User: The target is bacterial GMP synthase (glutamine-hydrolyzing), possibly just one domain of it.

Target sequence: MNLLIIDNGTVRIQELQKLLSSHTYEIVKLGSIDLSVIDRFDVIILSGSSKFPIFGNEDLYKNEIDLIKNSMKSIIGICLGFELIAHVFGAELKKVDRKIRGIIDISVVRPSELFLQLPNFSVFESHRWVIKKSPEDFVTLAVSKDGIEAFRHKNRKLYGFQFHPSVFTDKTCGDEIFNNLLSALEKSF

Starting binder: MTEAEKKFLELLKGQSEKTKAAATELFKKYSERINRLASPSLAAKHNAILVRIMQNFLRAAENNLDKAVEKYTARLEAYIEVVKAAARKEQ

Folding the sequences together gives this model.
Amino acid sequence: MNLLIIDNGTVRIQELQKLLSSHTYEIVKLGSIDLSVIDRFDVIILSGSSKFPIFGNEDLYKNEIDLIKNSMKSIIGICLGFELIAHVFGAELKKVDRKIRGIIDISVVRPSELFLQLPNFSVFESHRWVIKKSPEDFVTLAVSKDGIEAFRHKNRKLYGFQFHPSVFTDKTCGDEIFNNLLSALEKSF
Amino acid sequence: MTEAEKKFLELLKGQSEKTKAAATELFKKYSERINRLASPSLAAKHNAILVRIMQNFLRAAENNLDKAVEKYTARLEAYIEVVKAAARKEQ
């Protein structure tokens, strides 16, 4: 299974690489995406960003927006990548007054292979944008007191996580969700 | 040997002896608890899930075995509560 990481300017790229160390992957930076080579990859991971918020930088995200709308590849959005997917499908992004940062608990609201029947997970978050309702063509998978934490498209292999699964994996369980998803996607090939 | 035990043994290939010992202790402990709590068919289902939880344990153990044991002991205790609830629904 060949992975492509689109690095939107995340400070967490080394941690994500460590989480993916057992997989074959390539990294491309925001602005360097060549859509003609997407067919070489099975799974596309859209990273978070510390540099380029969505609003005001929509042109930078044009190729990712095209992938989200039109690609049949498996797509996983992390933090900003989650927010970008939600935005593309018409969900309202709300800016919070204080950055949500730290380890929080999320609650599973839809059983799936991602959670192995465990009802709760601790995860690391660092974001200022929330959604309260998943887009219409999406299934909400997990929530917190702050909003939607995980969703998937009803008909496509298109997943989003508001949390950073690669961060503080000795103290959190977001890595479990991400690894379970990768295992499920690998079986589907 | 059960199907879950076969799959668990496959996961241990390439692991250090220390990691194999820790993983085997956890798997045995919680597999025996599942088998006591559930009918054979329900136990087979939950032992298959236990193998997948052990796969996540082994990934965490690559970074720090002692922390992985601490984390996954807590996670497996929470999972046992899921098994108890499922067993009650069968009755």
């Amino acid at each position: 299974m060949n992975l492509l990481i689109i690095d939107n300017g995340t400070v967490r790229i080394q941690e994500l690489q460590k989480l993916l160390s057992s997989h074959t992957y390539e990294i491309v930076k925001l602005g360097s995406i060549d859509l003609s080579v997407i067919d070489r990859f099975d799974v596309i991971i859209l990273s978070g960003s510390s540099k380029f918020p969505i609003f005001g930088n929509e042109d930078l995200y044009k190729n990712e927006i095209d992938l989200i709308k039109n690609s049949m590849k498996s797509i996983i959005g992390i933090c900003l990548g989650f927010e970008l997917i939600a935005h593309v499908f018409g969900a309202e992004l709300k800016k919070v007054d204080r950055k949500i940062r730290g380890i929080i608990d999320i609650s599973v609201v839809r059983p799936s292979e991602l959670f192995l029947q465990l009802p709760n997970f601790s995860v690391f978050e660092s974001h200022r944008w929330v959604i309260k309702k998943s887009p219409e063509d999406f299934v909400t998978l997990a929530v917190s007191k702050d909003g939607i934490e995980a969703f998937r498209h009803k008909n496509r292999k298109l997943y989003g996580f508001q949390f950073h699964p690669s961060v503080f994996t000795d103290k959190t369980c977001g890595d479990e969700i991400f690894n379970n998803l990768l295992s499920a996607l690998e079986k589907s090939f | 040997m059960t199907e879950a035990e076969k799959k668990f043994l496959e996961l241990l290939k390439g692991q250090s002896e220390k990691t194999k010992a820790a993983a085997t202790e956890l798997f045995k402990k919680y597999s025996e608890r599942i088998n006591r709590l559930a009918s054979p068919s329900l136990a087979a289902k939950h032992n298959a899930i236990l193998v997948r939880i052990m796969q996540n344990f082994l990934r965490a153990a690559e970074n720090n075995l002692d922390k992985a044991v601490e984390k996954y002991t807590a996670r497996l205790e929470a999972y046992i509560e899921v098994v108890k609830a499922a067993a009650r629904k069968e009755q």

Expert: All the structures here are computed rather than measured, as is every verdict on whether an edit strengthens, weakens or maintains binding.

User: What does A78Q do in the binder's fourth helix?

Expert: A78Q is predicted to boost binding. Alanine only grazes the target's loop residue L118, whereas glutamine reaches far enough to rest against it, probably covering more of that hydrophobic side chain. This design becomes the parent sequence.

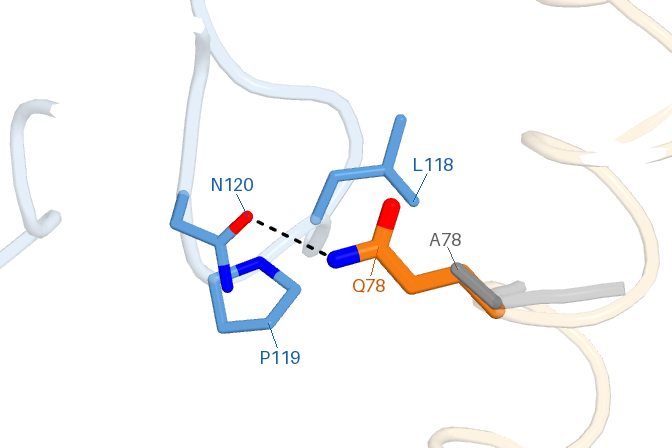
A78Q beside target L118, P119 and N120, with the old side chain gray, the new one orange and target residues blue. Throughout, dashed lines are the polar contacts of just the one model drawn; some don't hold up in repeat predictions, and the text doesn't count them.

User: And R52H, in the third helix?

Expert: R52H is disfavored by the calculation and is dropped. Arginine lies against target L116 and forms a salt bridge with E113, although it is also near the positive K187. The shorter, mostly neutral histidine keeps only the L116 contact, and binder R75 loses its hydrogen bond to the backbone of target N120. The salt bridge seems to be worth the nearby like charge.

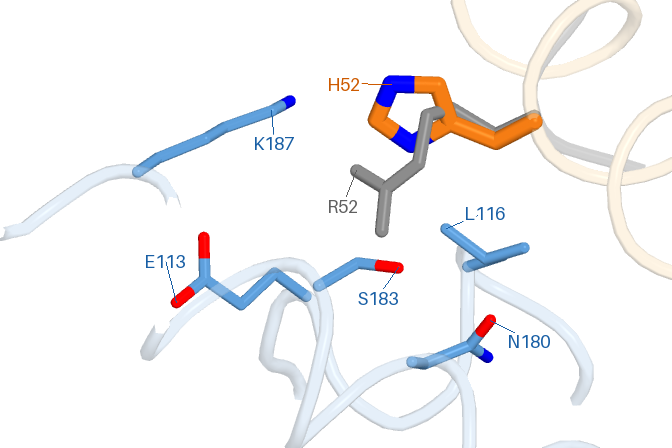
R52H with target E113, L116, N180, S183 and K187.

User: How does A60N fare?

Expert: The A60N design is predicted to bind better and is the new parent sequence. Alanine has no lasting contact from this spot in the third helix, but asparagine's amide donates a hydrogen bond to target D175. Binder K67 also settles against target D170. These gains apparently outweigh the loss of a hydrogen bond between binder R59 and target S183.

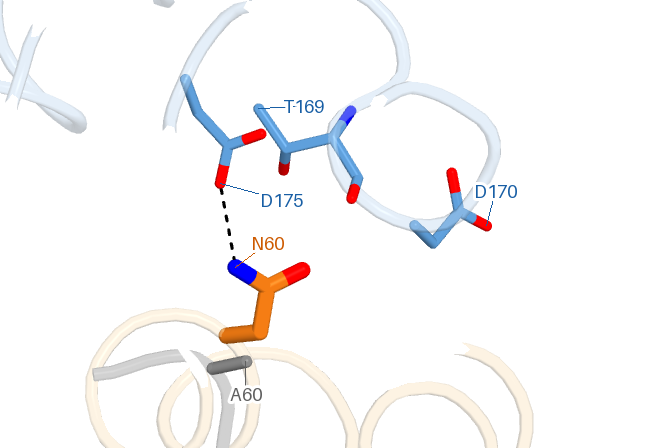
A60N near target T169, D170 and D175.

User: What about N56R, one turn earlier?

Expert: N56R is predicted to diminish binding sharply, so it is not kept. Asparagine fits against E176 and hydrogen-bonds to N180, both on a target helix. With arginine, no reliable bound arrangement emerges. A positive charge might seem suited to E176, but the site may have no room for such a long side chain.

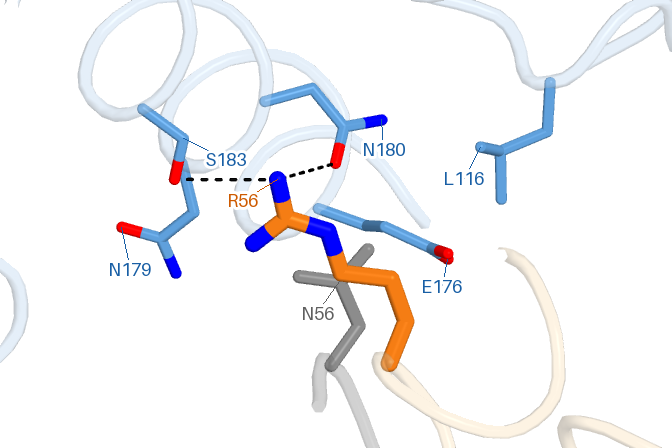
N56R among target L116, E176, N179, N180 and S183.

User: What happens with I53Y and K71L together?

Expert: The calculation strongly disfavors the pair, and the parent sequence stays. Binder I53 only brushes target L116. K71, in the fourth helix, hydrogen-bonds to the backbone of target T169 and T172, lies against C173 and forms a salt bridge with D175. Leucine can supply none of those polar interactions, which makes it a suspect, but this design cannot be placed with confidence and the edits' effects cannot be separated.

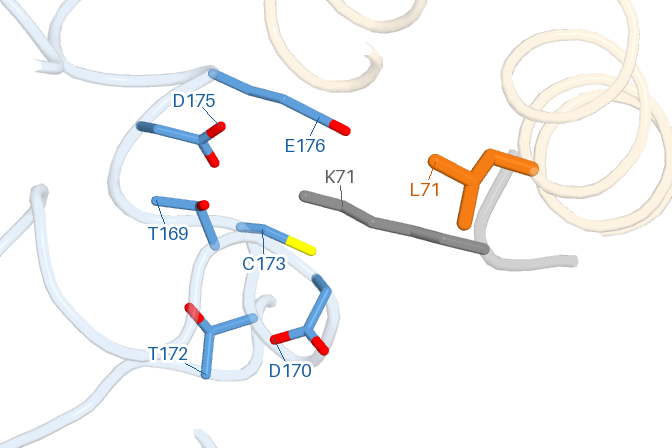
K71L with target T169, D170, T172, C173, D175 and E176.

User: And K71S alone?

Expert: With K71S the binder is predicted to bind far worse, and the edit is discarded. Again there is no trustworthy model of the complex, this time from changing the lysine alone. Serine is polar, but it is uncharged and presumably too short to reach the target's loop backbone and D175.

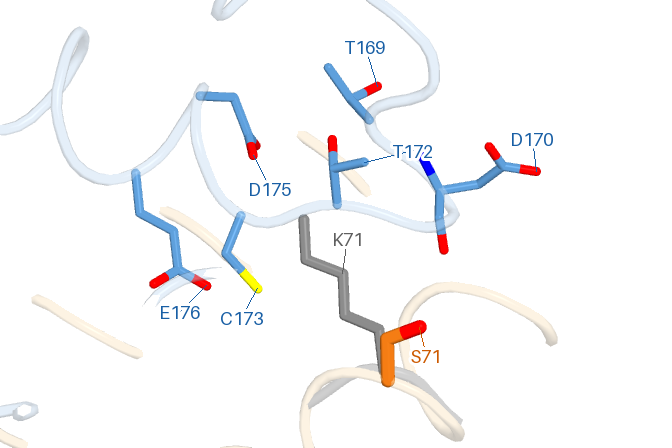
K71S, laid onto the earlier design's pose, with target T169, D170, T172, C173, D175 and E176.

User: What comes of combining H46E and E62K?

Expert: Together they are favored by the calculation, and both enter the parent sequence. These positions are in the third helix. Residue 46 skims target Q117 as either histidine or glutamate, and residue 62 has no persistent target contact before or after. The contacts don't explain the gain, and neither edit can be credited alone.

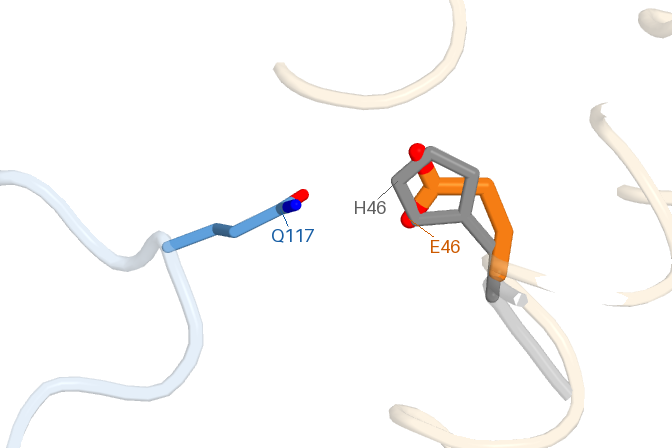
H46E next to target Q117.

User: How about R59Y?

Expert: R59Y is predicted to diminish binding and is set aside. In the current parent sequence, R59 extends from the third helix to lie along target N179 and once again hydrogen-bonds to S183. Tyrosine retains the N179 contact but lacks that bond.

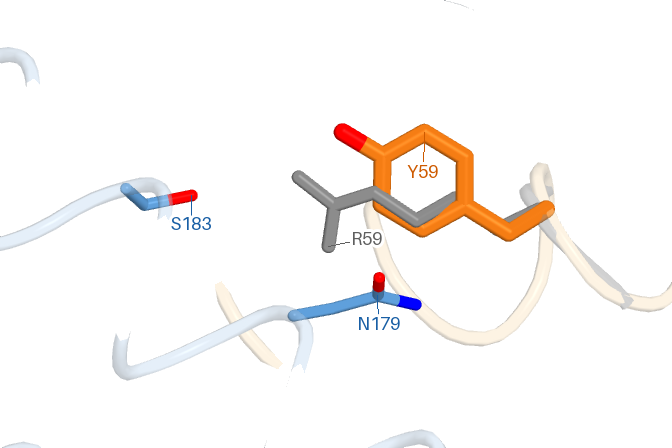
R59Y facing target N179 and S183.

User: And R59L at the same position?

Expert: R59L leaves predicted binding about the same, and the parent sequence keeps arginine. Leucine also touches target N179 without bonding to S183, so losing that bond is unlikely to be the whole explanation for tyrosine's result. An aliphatic side chain may simply fit here more easily than a rigid ring.

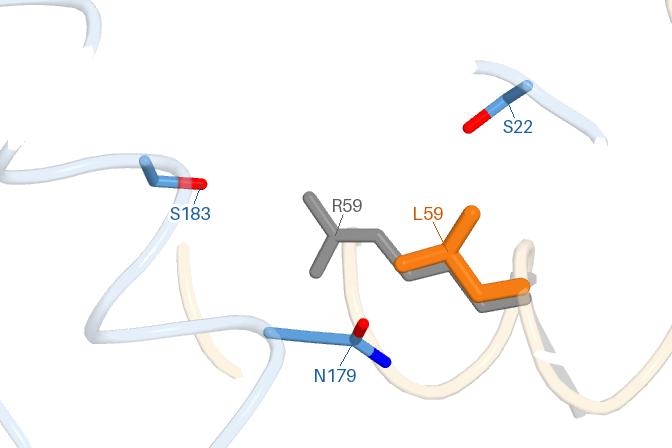
R59L with target S22, N179 and S183.

User: What does N63K do?

Expert: N63K is strongly disfavored by the calculation and is not carried forward. Asparagine, in the third helix, rests against target K18, while lysine instead hydrogen-bonds to target T169. Binder R52, I53 and R75 gain contacts with target E113, L116 and L118, respectively, but R75 loses its bond to the N120 backbone. That loss or repulsion from K18 may contribute, though the contacts don't readily account for so large a drop.

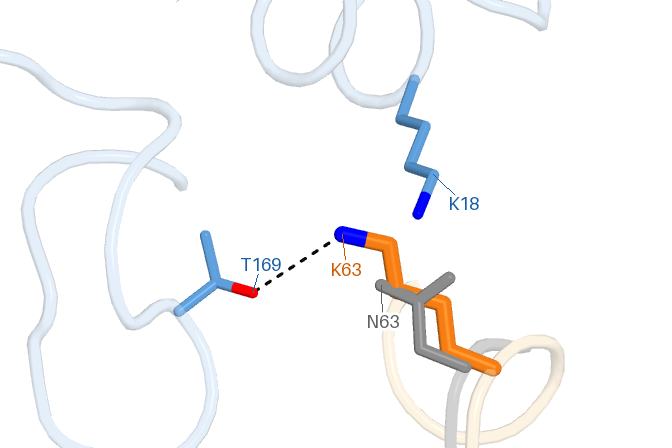
N63K with target K18 and T169.

User: What if position 60 changes again, with N60S?

Expert: The N60S design is predicted to bind worse, so asparagine stays. The hydrogen bond to target D175 disappears, and serine, like the original alanine, finds no stable partner. Both results suggest that this position needs a donor long enough to reach the aspartate.

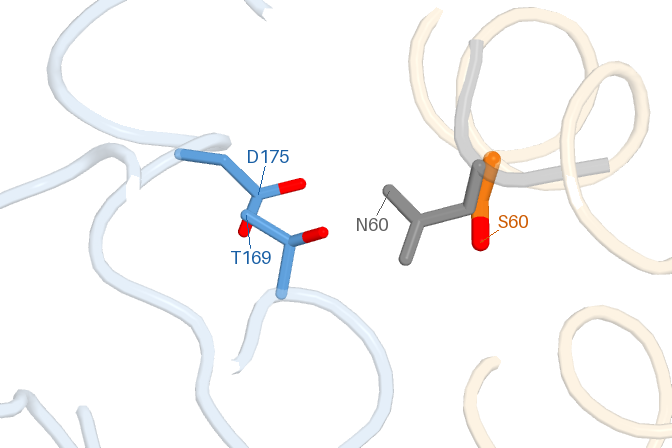
N60S near target T169 and D175.

User: How do K62P and R75I fare together?

Expert: They are predicted to diminish binding greatly, and neither is retained. R75, in the fourth helix, forms a salt bridge with target E176, bonds to the N120 backbone and nestles against F121 and C173. In the variant the binder sits differently, with I75 against target S144 and K145. Residue 62 still has no regular target contact, but proline can disrupt a helix, so either edit or both could be responsible.

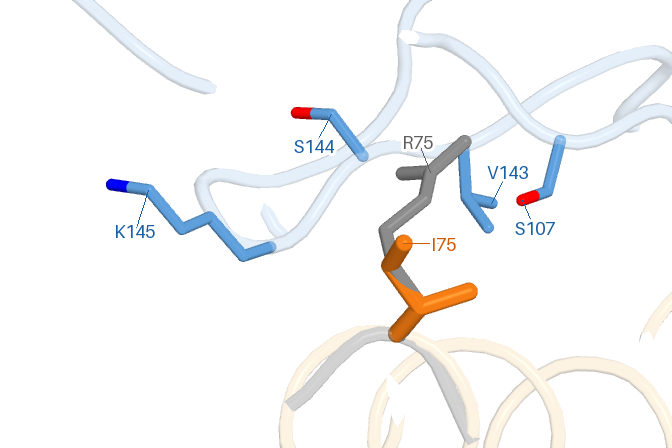
R75I with target S107, V143, S144 and K145, the old binder laid onto the new pose.

User: What about I49L with K71R?

Expert: This design is predicted to bind much worse, leaving the parent sequence unchanged. I49, in the third helix, normally leans on target L116 and Q117, but the variant yields no dependable complex. Arginine keeps the charge of K71, yet its broad tip may not suit the site formed by target T169, T172 and D175. That fits the other edits at 71, although I49L could also contribute.

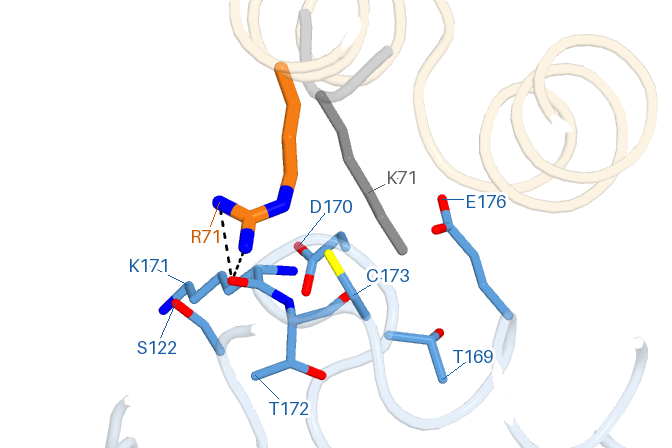
K71R among target S122, T169, D170, K171, T172, C173 and E176.

User: And K62G?

Expert: The calculation disfavors K62G heavily, so lysine remains. Neither residue holds a contact with the target, so the explanation may lie within the binder. Glutamate and lysine both suit a helix, whereas glycine, like proline, tends to destabilize one, and this helix carries much of the interface.

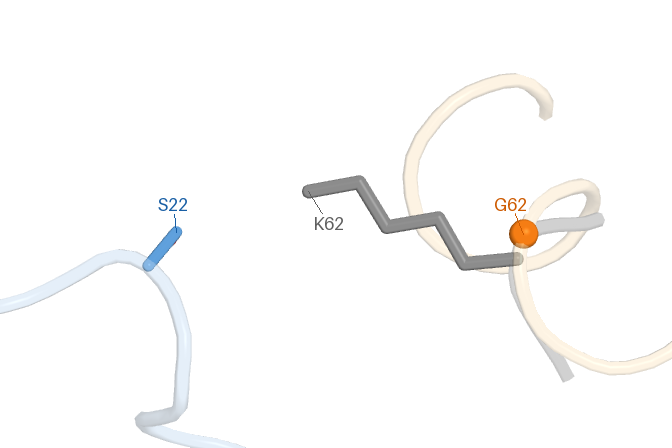
K62G with target S22.

User: What is the effect of Y79L?

Expert: Y79L is predicted to boost binding and joins the parent sequence. Tyrosine presses against target L118 from the fourth helix, while leucine only just reaches it. Elsewhere, binder E46 gains a hydrogen bond to target Q117, I53 closes onto L116 and R75 meets L118. Removing the bulky ring may let both helices sit more snugly against this loop.

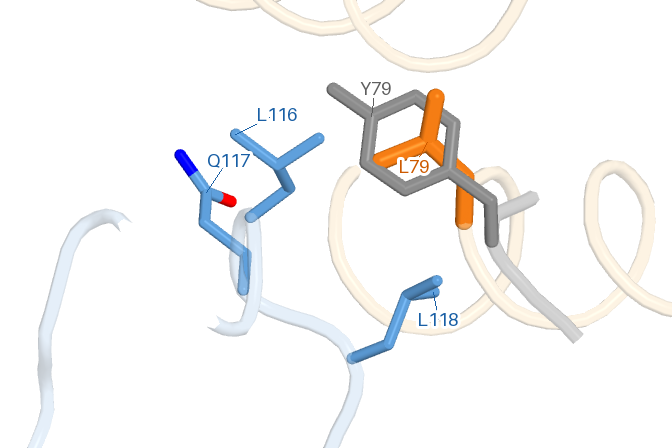
Y79L beside target L116, Q117 and L118.

User: Which design is best overall, and what does this target want from a binder?

Expert: The best carries H46E, A60N, E62K, A78Q and Y79L. It is predicted to bind far better than the starting binder, with a confidently modelled interface.

Final binder: MTEAEKKFLELLKGQSEKTKAAATELFKKYSERINRLASPSLAAKENAILVRIMQNFLRNAKNNLDKAVEKYTARLEQLIEVVKAAARKEQ

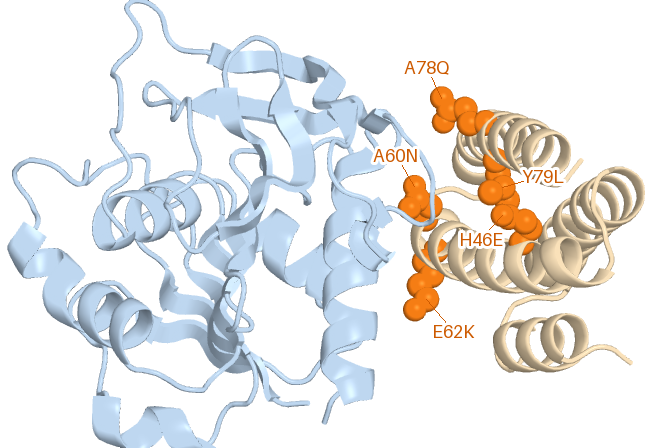
The whole final complex, with the target pale blue, the binder pale orange and side chains that differ from the start as orange spheres.

The predictions favor positive side chains facing the target's acidic residues. The clearest case is binder K71, which links target D175 to the backbone of T169 and T172. Binder R52 pairs with target E113, K67 with D170, and R75 with E176, while R75 also bonds to the N120 backbone. Neutral polar groups complete the network: binder N56 bonds to target N180, N60 to D175 and Y72 to E176.

Along the target's L116 to L118 loop, the modelled interface relies on close contact from binder I49, I53, R75 and V82, plus a hydrogen bond from E46. Nearby, the calculation prefers glutamine to alanine at binder position 78 and leucine to tyrosine at 79. Position 59 accepts arginine or leucine, and 62 appears to need a helix-friendly residue.

The predictions argue against replacing binder K71, shortening R52 or N60, and putting tyrosine at 59 or glycine at 62. They also discourage long positive side chains in place of N56 or N63, even though such residues suit other parts of this surface.